Mutational analysis of a minibinder against a HicB-like antitoxin

The starting design was a 93-residue minibinder modelled against the HicB-like antitoxin of toxin-antitoxin system domain-containing protein from Oscillospiraceae, possibly a single domain of it. All structures here were computed, and each statement about binding is a prediction from the modelled interface rather than a measurement.

Target sequence: MKLVYPVIFTEDPAGGYMAYVPDLEINTQGEDLAEAIAMARDAMGLVGIDMEDDGKPFPAPSQHVDCPTGGIVSLVDVDLVAYRSS

Starting design: MRLKFEVVVKNKNGKEIRLLFIIYLDEEGRLENAMFTPLTEMKPEDQPLADEILREAKEKAKEVAKKEGFDVSDEELEKKLKKLLESFFKRLN

The binder's third strand ran alongside a target strand, with backbone hydrogen bonds from Ala34 and Phe36 to target Thr28 and Asn27. Its first two strands met a helical surface bearing target Met39, Asp42, Leu46 and Asp50. Its second helix lay across the target's strands, reaching Asp12, Met18, Tyr20, Asn27 and Gln29. Each variant was made from, and compared with, the best design so far, called the working design.

1. Phenylalanine in place of Leu81 was predicted to be tolerated. Neither side chain at this position in the binder's second helix made steady contact with the target, so the added aromatic bulk probably had little to act on. Leucine was retained.

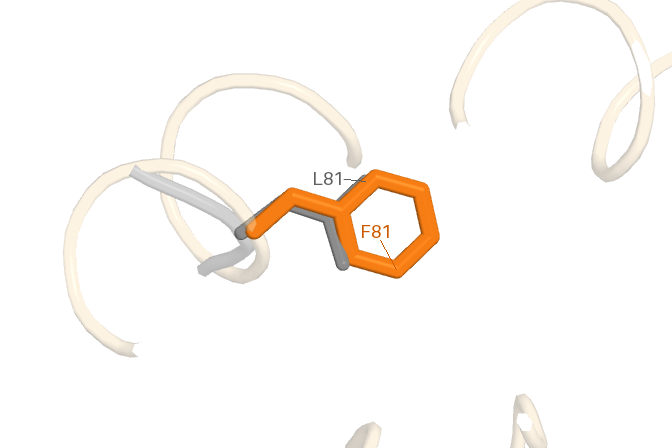
Phenylalanine in place of Leu81, with no target residue near enough to draw; close-ups show old side chains in gray, new ones in orange and target residues in blue. Throughout, dashed lines are the polar contacts of just the one model drawn; the text follows the consensus of the predictions, so the two can differ.

2. Leucine in place of Asn33 produced a large predicted loss and was discarded. On the third strand, asparagine had hydrogen-bonded to the backbone of target Gln29 while resting against Gln29 and Met39. Leucine kept that packing and reached target Glu35, but could not form the bond. A nonpolar group beside a carboxylate and an unpartnered backbone group was a plausible source of the penalty.

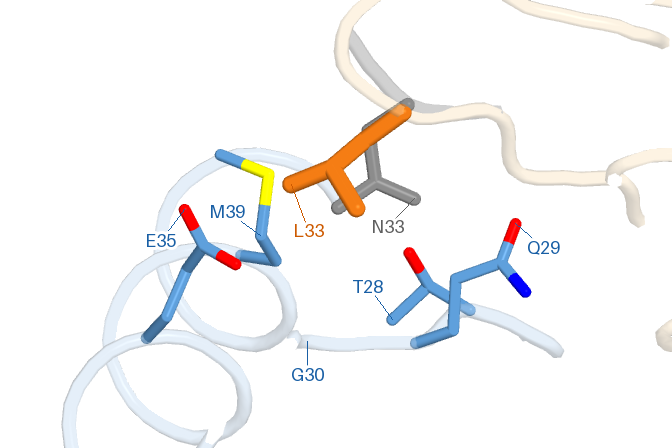
Leucine in place of Asn33, with target Gln29, Glu35 and Met39.

3. With methionine in place of Pro38, predicted binding was essentially unchanged. Both residues lay against target Glu25 from the third strand. Methionine, which has the amide hydrogen that proline lacks, added a backbone hydrogen bond to Glu25, but this brought no evident benefit and proline stayed.

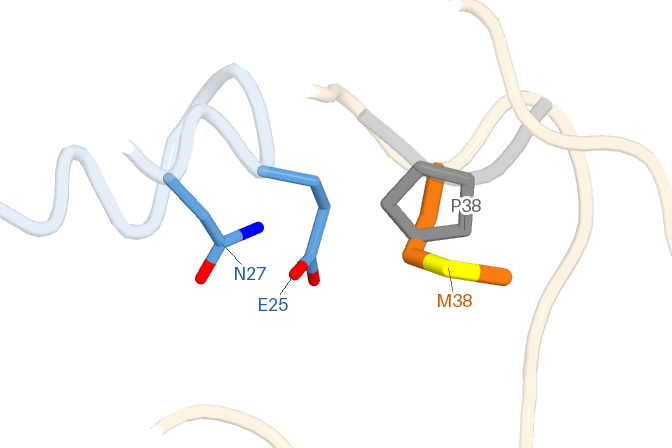
Methionine in place of Pro38, with target Glu25 and Asn27.

4. Isoleucine in place of Phe36 was predicted to be severely damaging and was rejected. The backbone bonds and packing with target Asn27 survived, yet binder Lys80 and Arg91 lost their hydrogen bonds to target Gln29 and Asn27. The aromatic ring may therefore have helped to position the second helix in a way that a smaller, branched side chain could not.

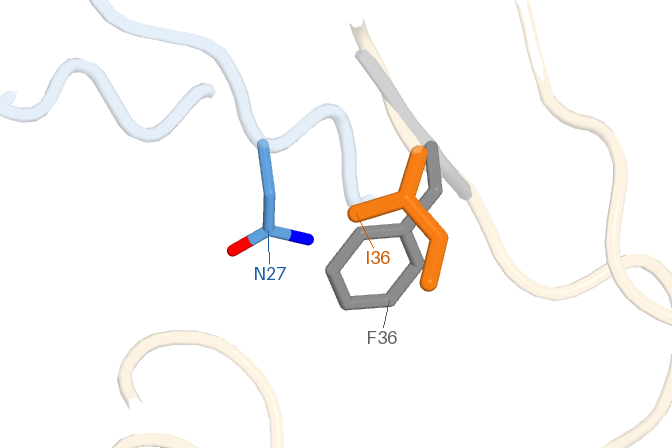
Isoleucine in place of Phe36, beside target Asn27.

5. A variant combining glutamine in place of Asn33, methionine in place of Pro38 and histidine in place of Lys83 was predicted to bind worse and was dropped. Gln33 added hydrogen bonds to target Gln29 and Glu35, whereas Met38 only grazed Glu25. On the second helix, His83 replaced lysine's salt bridge to target Asp12 with a hydrogen bond and lost the bond to the Gly15 backbone. Binder Phe36 and Phe88 also each gave up a contact with target Asn27. Met38 had been tolerated alone, but the loss could not be assigned to one mutation.

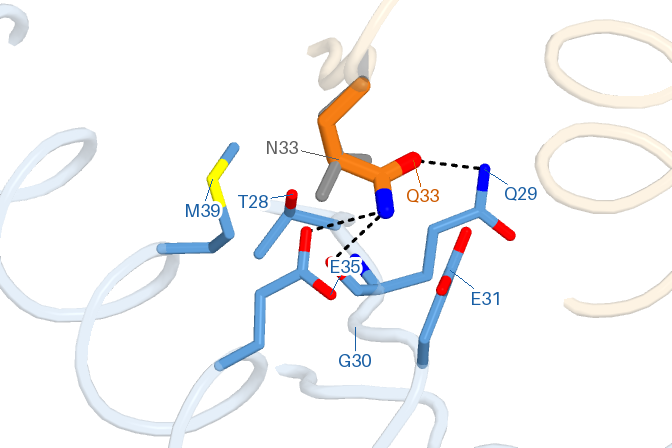
Glutamine in place of Asn33, with target Gln29, Glu35 and Met39.

6. Lysine in place of Glu32 left predicted binding about level. This third-strand glutamate had only brushed target Glu35, and lysine found no steady partner. Reversing a charge so peripheral to the interface apparently mattered little, and the mutation was not kept.

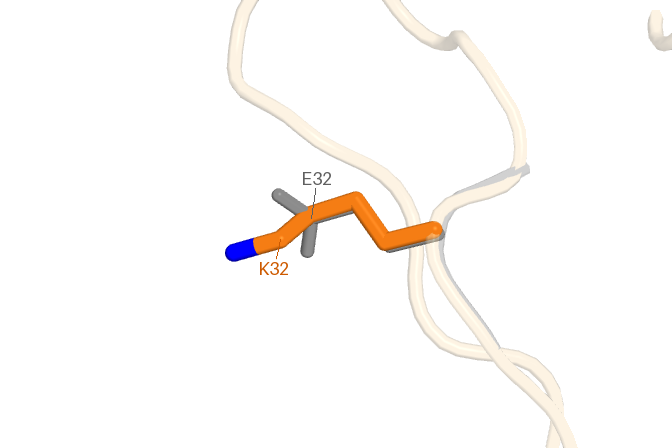
Lysine in place of Glu32, with no target residue within drawing range.

7. Methionine in place of Lys80 was predicted to boost binding, and this variant became the working design. A hydrogen bond involving the backbone, between this second-helix position and target Gln29, gave way to packing against the same residue. Binder Asn33 and Lys83 each gained a hydrogen bond to Gln29. A flexible, uncharged neighbour may have let the glutamine settle between these polar partners.

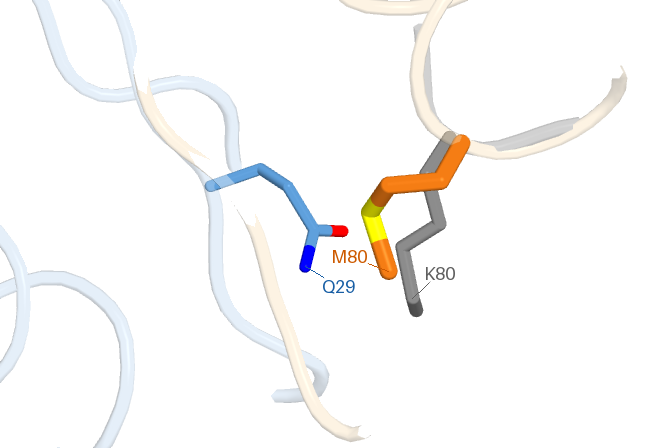
Methionine in place of Lys80, beside target Gln29.

8. Predicted binding was reduced by leucine in place of Phe36, so phenylalanine remained. As with isoleucine, the direct contacts with target Asn27 persisted while the second helix was affected, this time with binder Met80 losing its packing on target Gln29. Both aliphatic replacements thus suggested a supporting role for the ring.

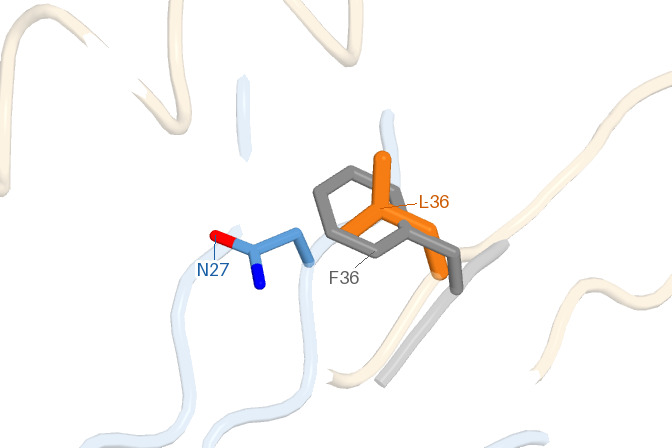
Leucine in place of Phe36, beside target Asn27.

9. Phenylalanine in place of Leu81, now alongside Met80, again had no appreciable effect on predicted binding. The position still lacked a steady target contact, and the working design stood.

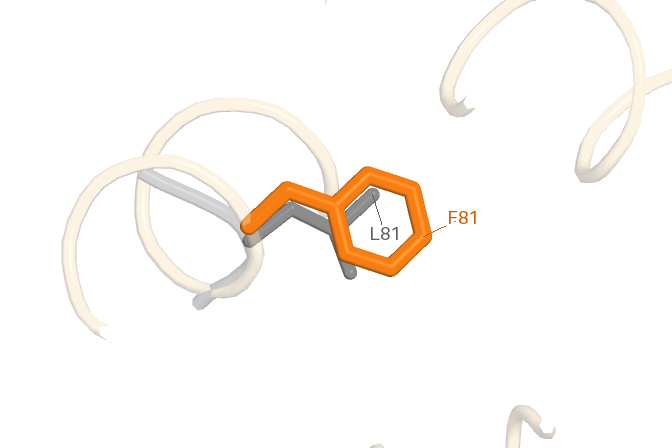
Phenylalanine in place of Leu81, with no target residue close enough to appear.

10. Together, isoleucine in place of Lys4, leucine in place of Phe36 and leucine in place of Met80 were predicted to diminish binding sharply, and none was kept. Ile4, on the first strand, forfeited the salt bridge to target Asp50, while Leu36 and Leu80 preserved their predecessors' contacts. Binder Tyr24 gained packing on target Leu46, and Phe88 lost its contact with Asn27. Leu36 alone had cost less, so the missing salt bridge may have added to the damage, although its effect was not separated from that of Leu80.

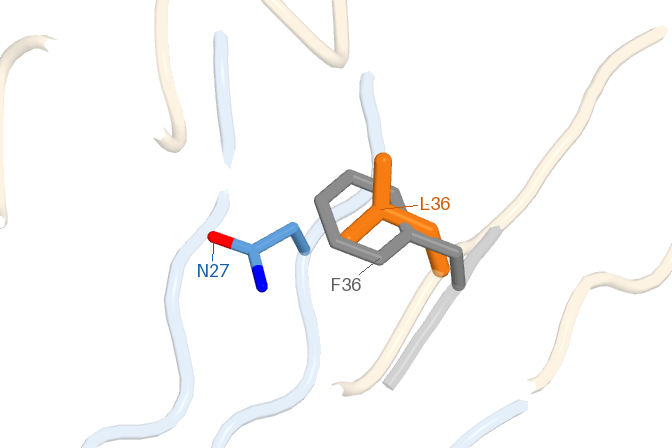
Leucine in place of Phe36, one of three mutations in this variant, with target Asn27.

11. Leucine in place of Phe88 was predicted to be tolerated but was not adopted at this step. The second-helix phenylalanine had rested on target Asn27, which the smaller leucine scarcely reached. That packing therefore seemed dispensable.

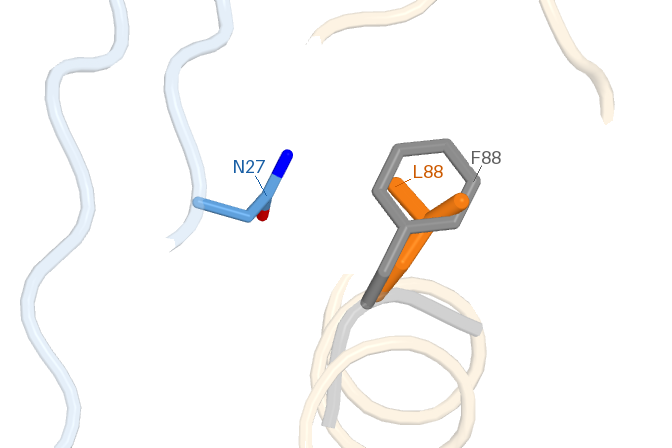
Leucine in place of Phe88, near target Asn27.

12. Valine in place of Ile22 gave a predicted gain and entered the working design. Both side chains packed against target Leu46 from the second strand, a natural hydrophobic pairing. Valine, one methyl group shorter, may have fitted more comfortably, but the contacts themselves did not explain the improvement.

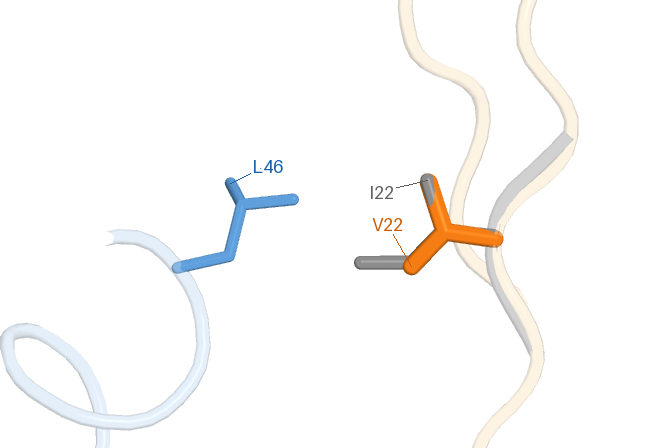
Valine in place of Ile22, against target Leu46.

13. Lysine in place of Ala34 was predicted to bind far worse, and alanine was retained. The third-strand backbone bond to target Thr28 held, lysine packed on and hydrogen-bonded to Gln29, and binder Leu84 gained contact with Asn27. However, binder Asn33 lost hydrogen bonds to target Gln29 and Glu35, and Met80 lost its packing on Gln29. The long side chain appeared to intrude on an established network, displacing more than it supplied.

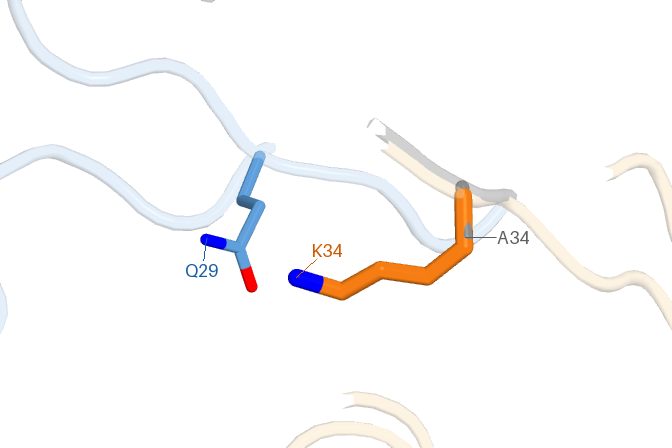
Lysine in place of Ala34, beside target Gln29.

14. A large predicted loss followed from combining methionine in place of Tyr24, aspartate in place of Pro38 and leucine in place of Lys83. Met24, on the second strand, still touched target Met39 but lacked the hydroxyl that had bonded to Asp42. Asp38 brought a negative charge close to target Glu25. Leu83 packed on target Met18 and Gln29 but surrendered the Asp12 salt bridge and the Gln29 hydrogen bond. Binder Asn33 and Thr37 also lost hydrogen bonds. All three mutations made a poorer chemical match for an acidic target residue, so any could have contributed, and the variant was set aside.

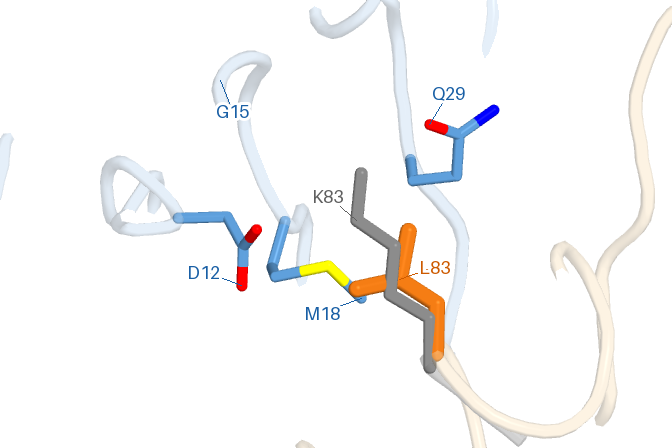
Leucine in place of Lys83, with target Asp12, Gly15, Met18 and Gln29.

15. Leucine in place of Pro38, aspartate in place of Met80 and alanine in place of Lys83 jointly reduced predicted binding and were not carried forward. Leu38 formed a backbone bond to target Glu25, as methionine had when tested alone. Asp80 hardly reached target Gln29, and Ala83 was too short to engage Asp12 or pack well on Met18. Binder Asn33 and Phe36 each lost a hydrogen bond, while Thr37 gained contact with target Val47. A weaker hold by the second helix was a likely, though not isolated, cause.

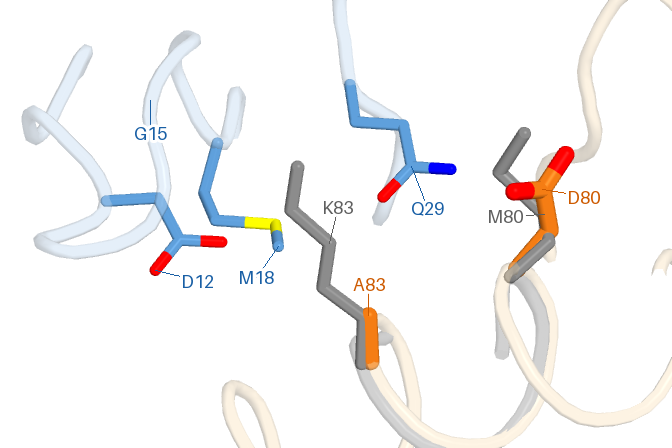
Alanine in place of Lys83 and aspartate in place of Met80, with target Asp12, Gly15, Met18 and Gln29.

16. Phenylalanine in place of Leu81, on the design carrying Val22 and Met80, left predicted binding much as it was and was not kept. It again made no steady target contact. Binder Lys83 lost its salt bridge to target Asp12 without evident cost, suggesting that this bridge alone was not decisive.

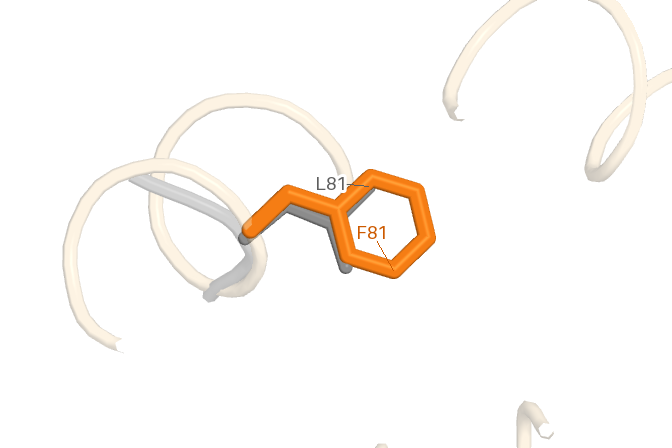
Phenylalanine in place of Leu81, again with no target residue near enough to show.

17. The combination of valine in place of Thr37, tyrosine in place of Asp46 and leucine in place of Phe88 was predicted to be advantageous and became the working design. On the third strand, Val37 gave up threonine's hydrogen bonds to the backbone of target Leu24 and Glu25, and packed on Glu25 as well as Ile26. Binder position 46, in the first helix, had no steady target contact before or after, and Leu88 only skimmed target Asn27. Since Leu88 had been neutral alone, nonpolar packing by Val37 was a reasonable explanation, but an indirect effect of Tyr46 could not be excluded.

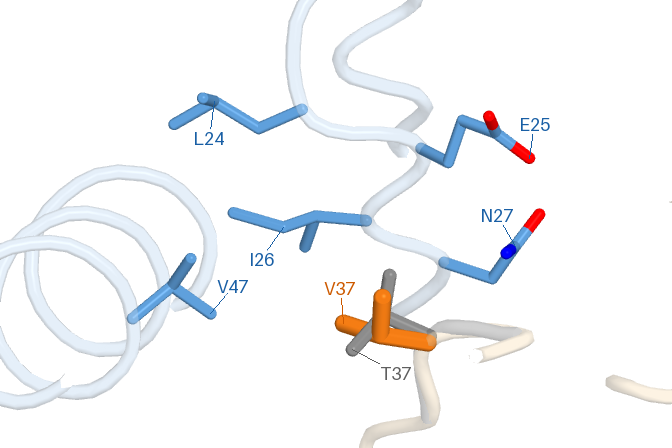
Valine in place of Thr37, with target Leu24, Glu25, Ile26 and Val47.

18. Tryptophan in place of Arg91 was predicted to be highly damaging and was rejected. Near the end of the second helix, arginine had lain against target Tyr20 and hydrogen-bonded to Asn27. Tryptophan spread across target Ile8, Thr10, Tyr20 and Pro68 but lost that bond. Binder Lys83 gained packing on target Gln29, while Tyr24 and Val37 lost theirs on Asp42 and Glu25. The broader contact apparently could not make up for the missing polar anchor and the shifts elsewhere.

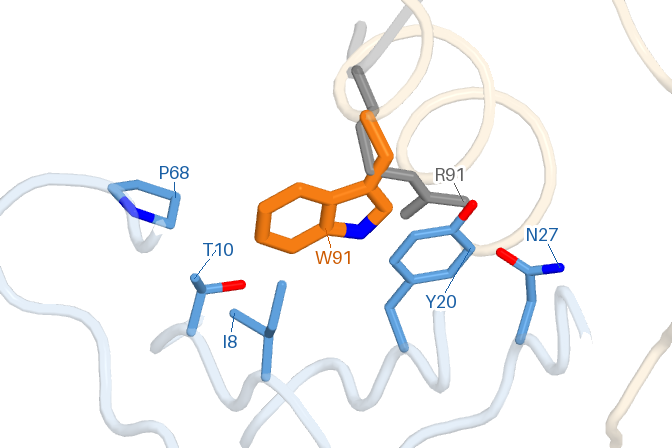
Tryptophan in place of Arg91, with target Ile8, Thr10, Tyr20, Asn27 and Pro68.

The best design overall was variant 17, which carried Val22, Val37, Tyr46, Met80 and Leu88. It was predicted to bind far better than the starting design, with a confidently modelled interface.

Final design: MRLKFEVVVKNKNGKEIRLLFVIYLDEEGRLENAMFVPLTEMKPEYQPLADEILREAKEKAKEVAKKEGFDVSDEELEKMLKKLLESLFKRLN

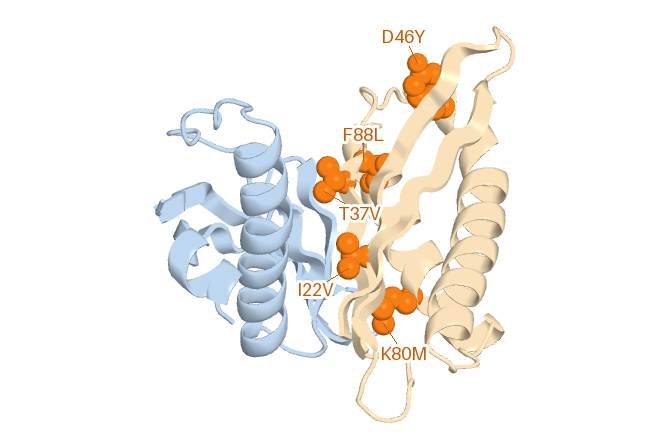
The final complex, with the target in pale blue, the binder in pale orange and side chains that differ from the start as orange spheres.

For this target, the predictions favored a strand paired with target Asn27 to Gln29, carrying a hydrogen-bonding asparagine at binder position 33, a small residue at 34 and an aromatic ring at 36. Nonpolar packing came from Val22 on target Leu46, Met35 on Thr28 and Ala43, and Val37 on Glu25 and Ile26. Target Asp42 and Asp50 were met by binder Arg2, Tyr24 and Lys4, although none of these was tested alone. Along the second helix, the predictions favored methionine at 80, despite its lack of steady contact in the final model, and arginine at 91 for target Tyr20 and Asn27. The best design also kept Lys83 against target Asp12, Met18 and Gln29. Binder positions 32, 38, 81 and 88 each tolerated a single substitution. The predictions argued against leucine at 33, a long side chain at 34, aliphatic residues at 36 and tryptophan at 91, and, less certainly, against removing Lys83 or placing an acidic residue beside target Glu25.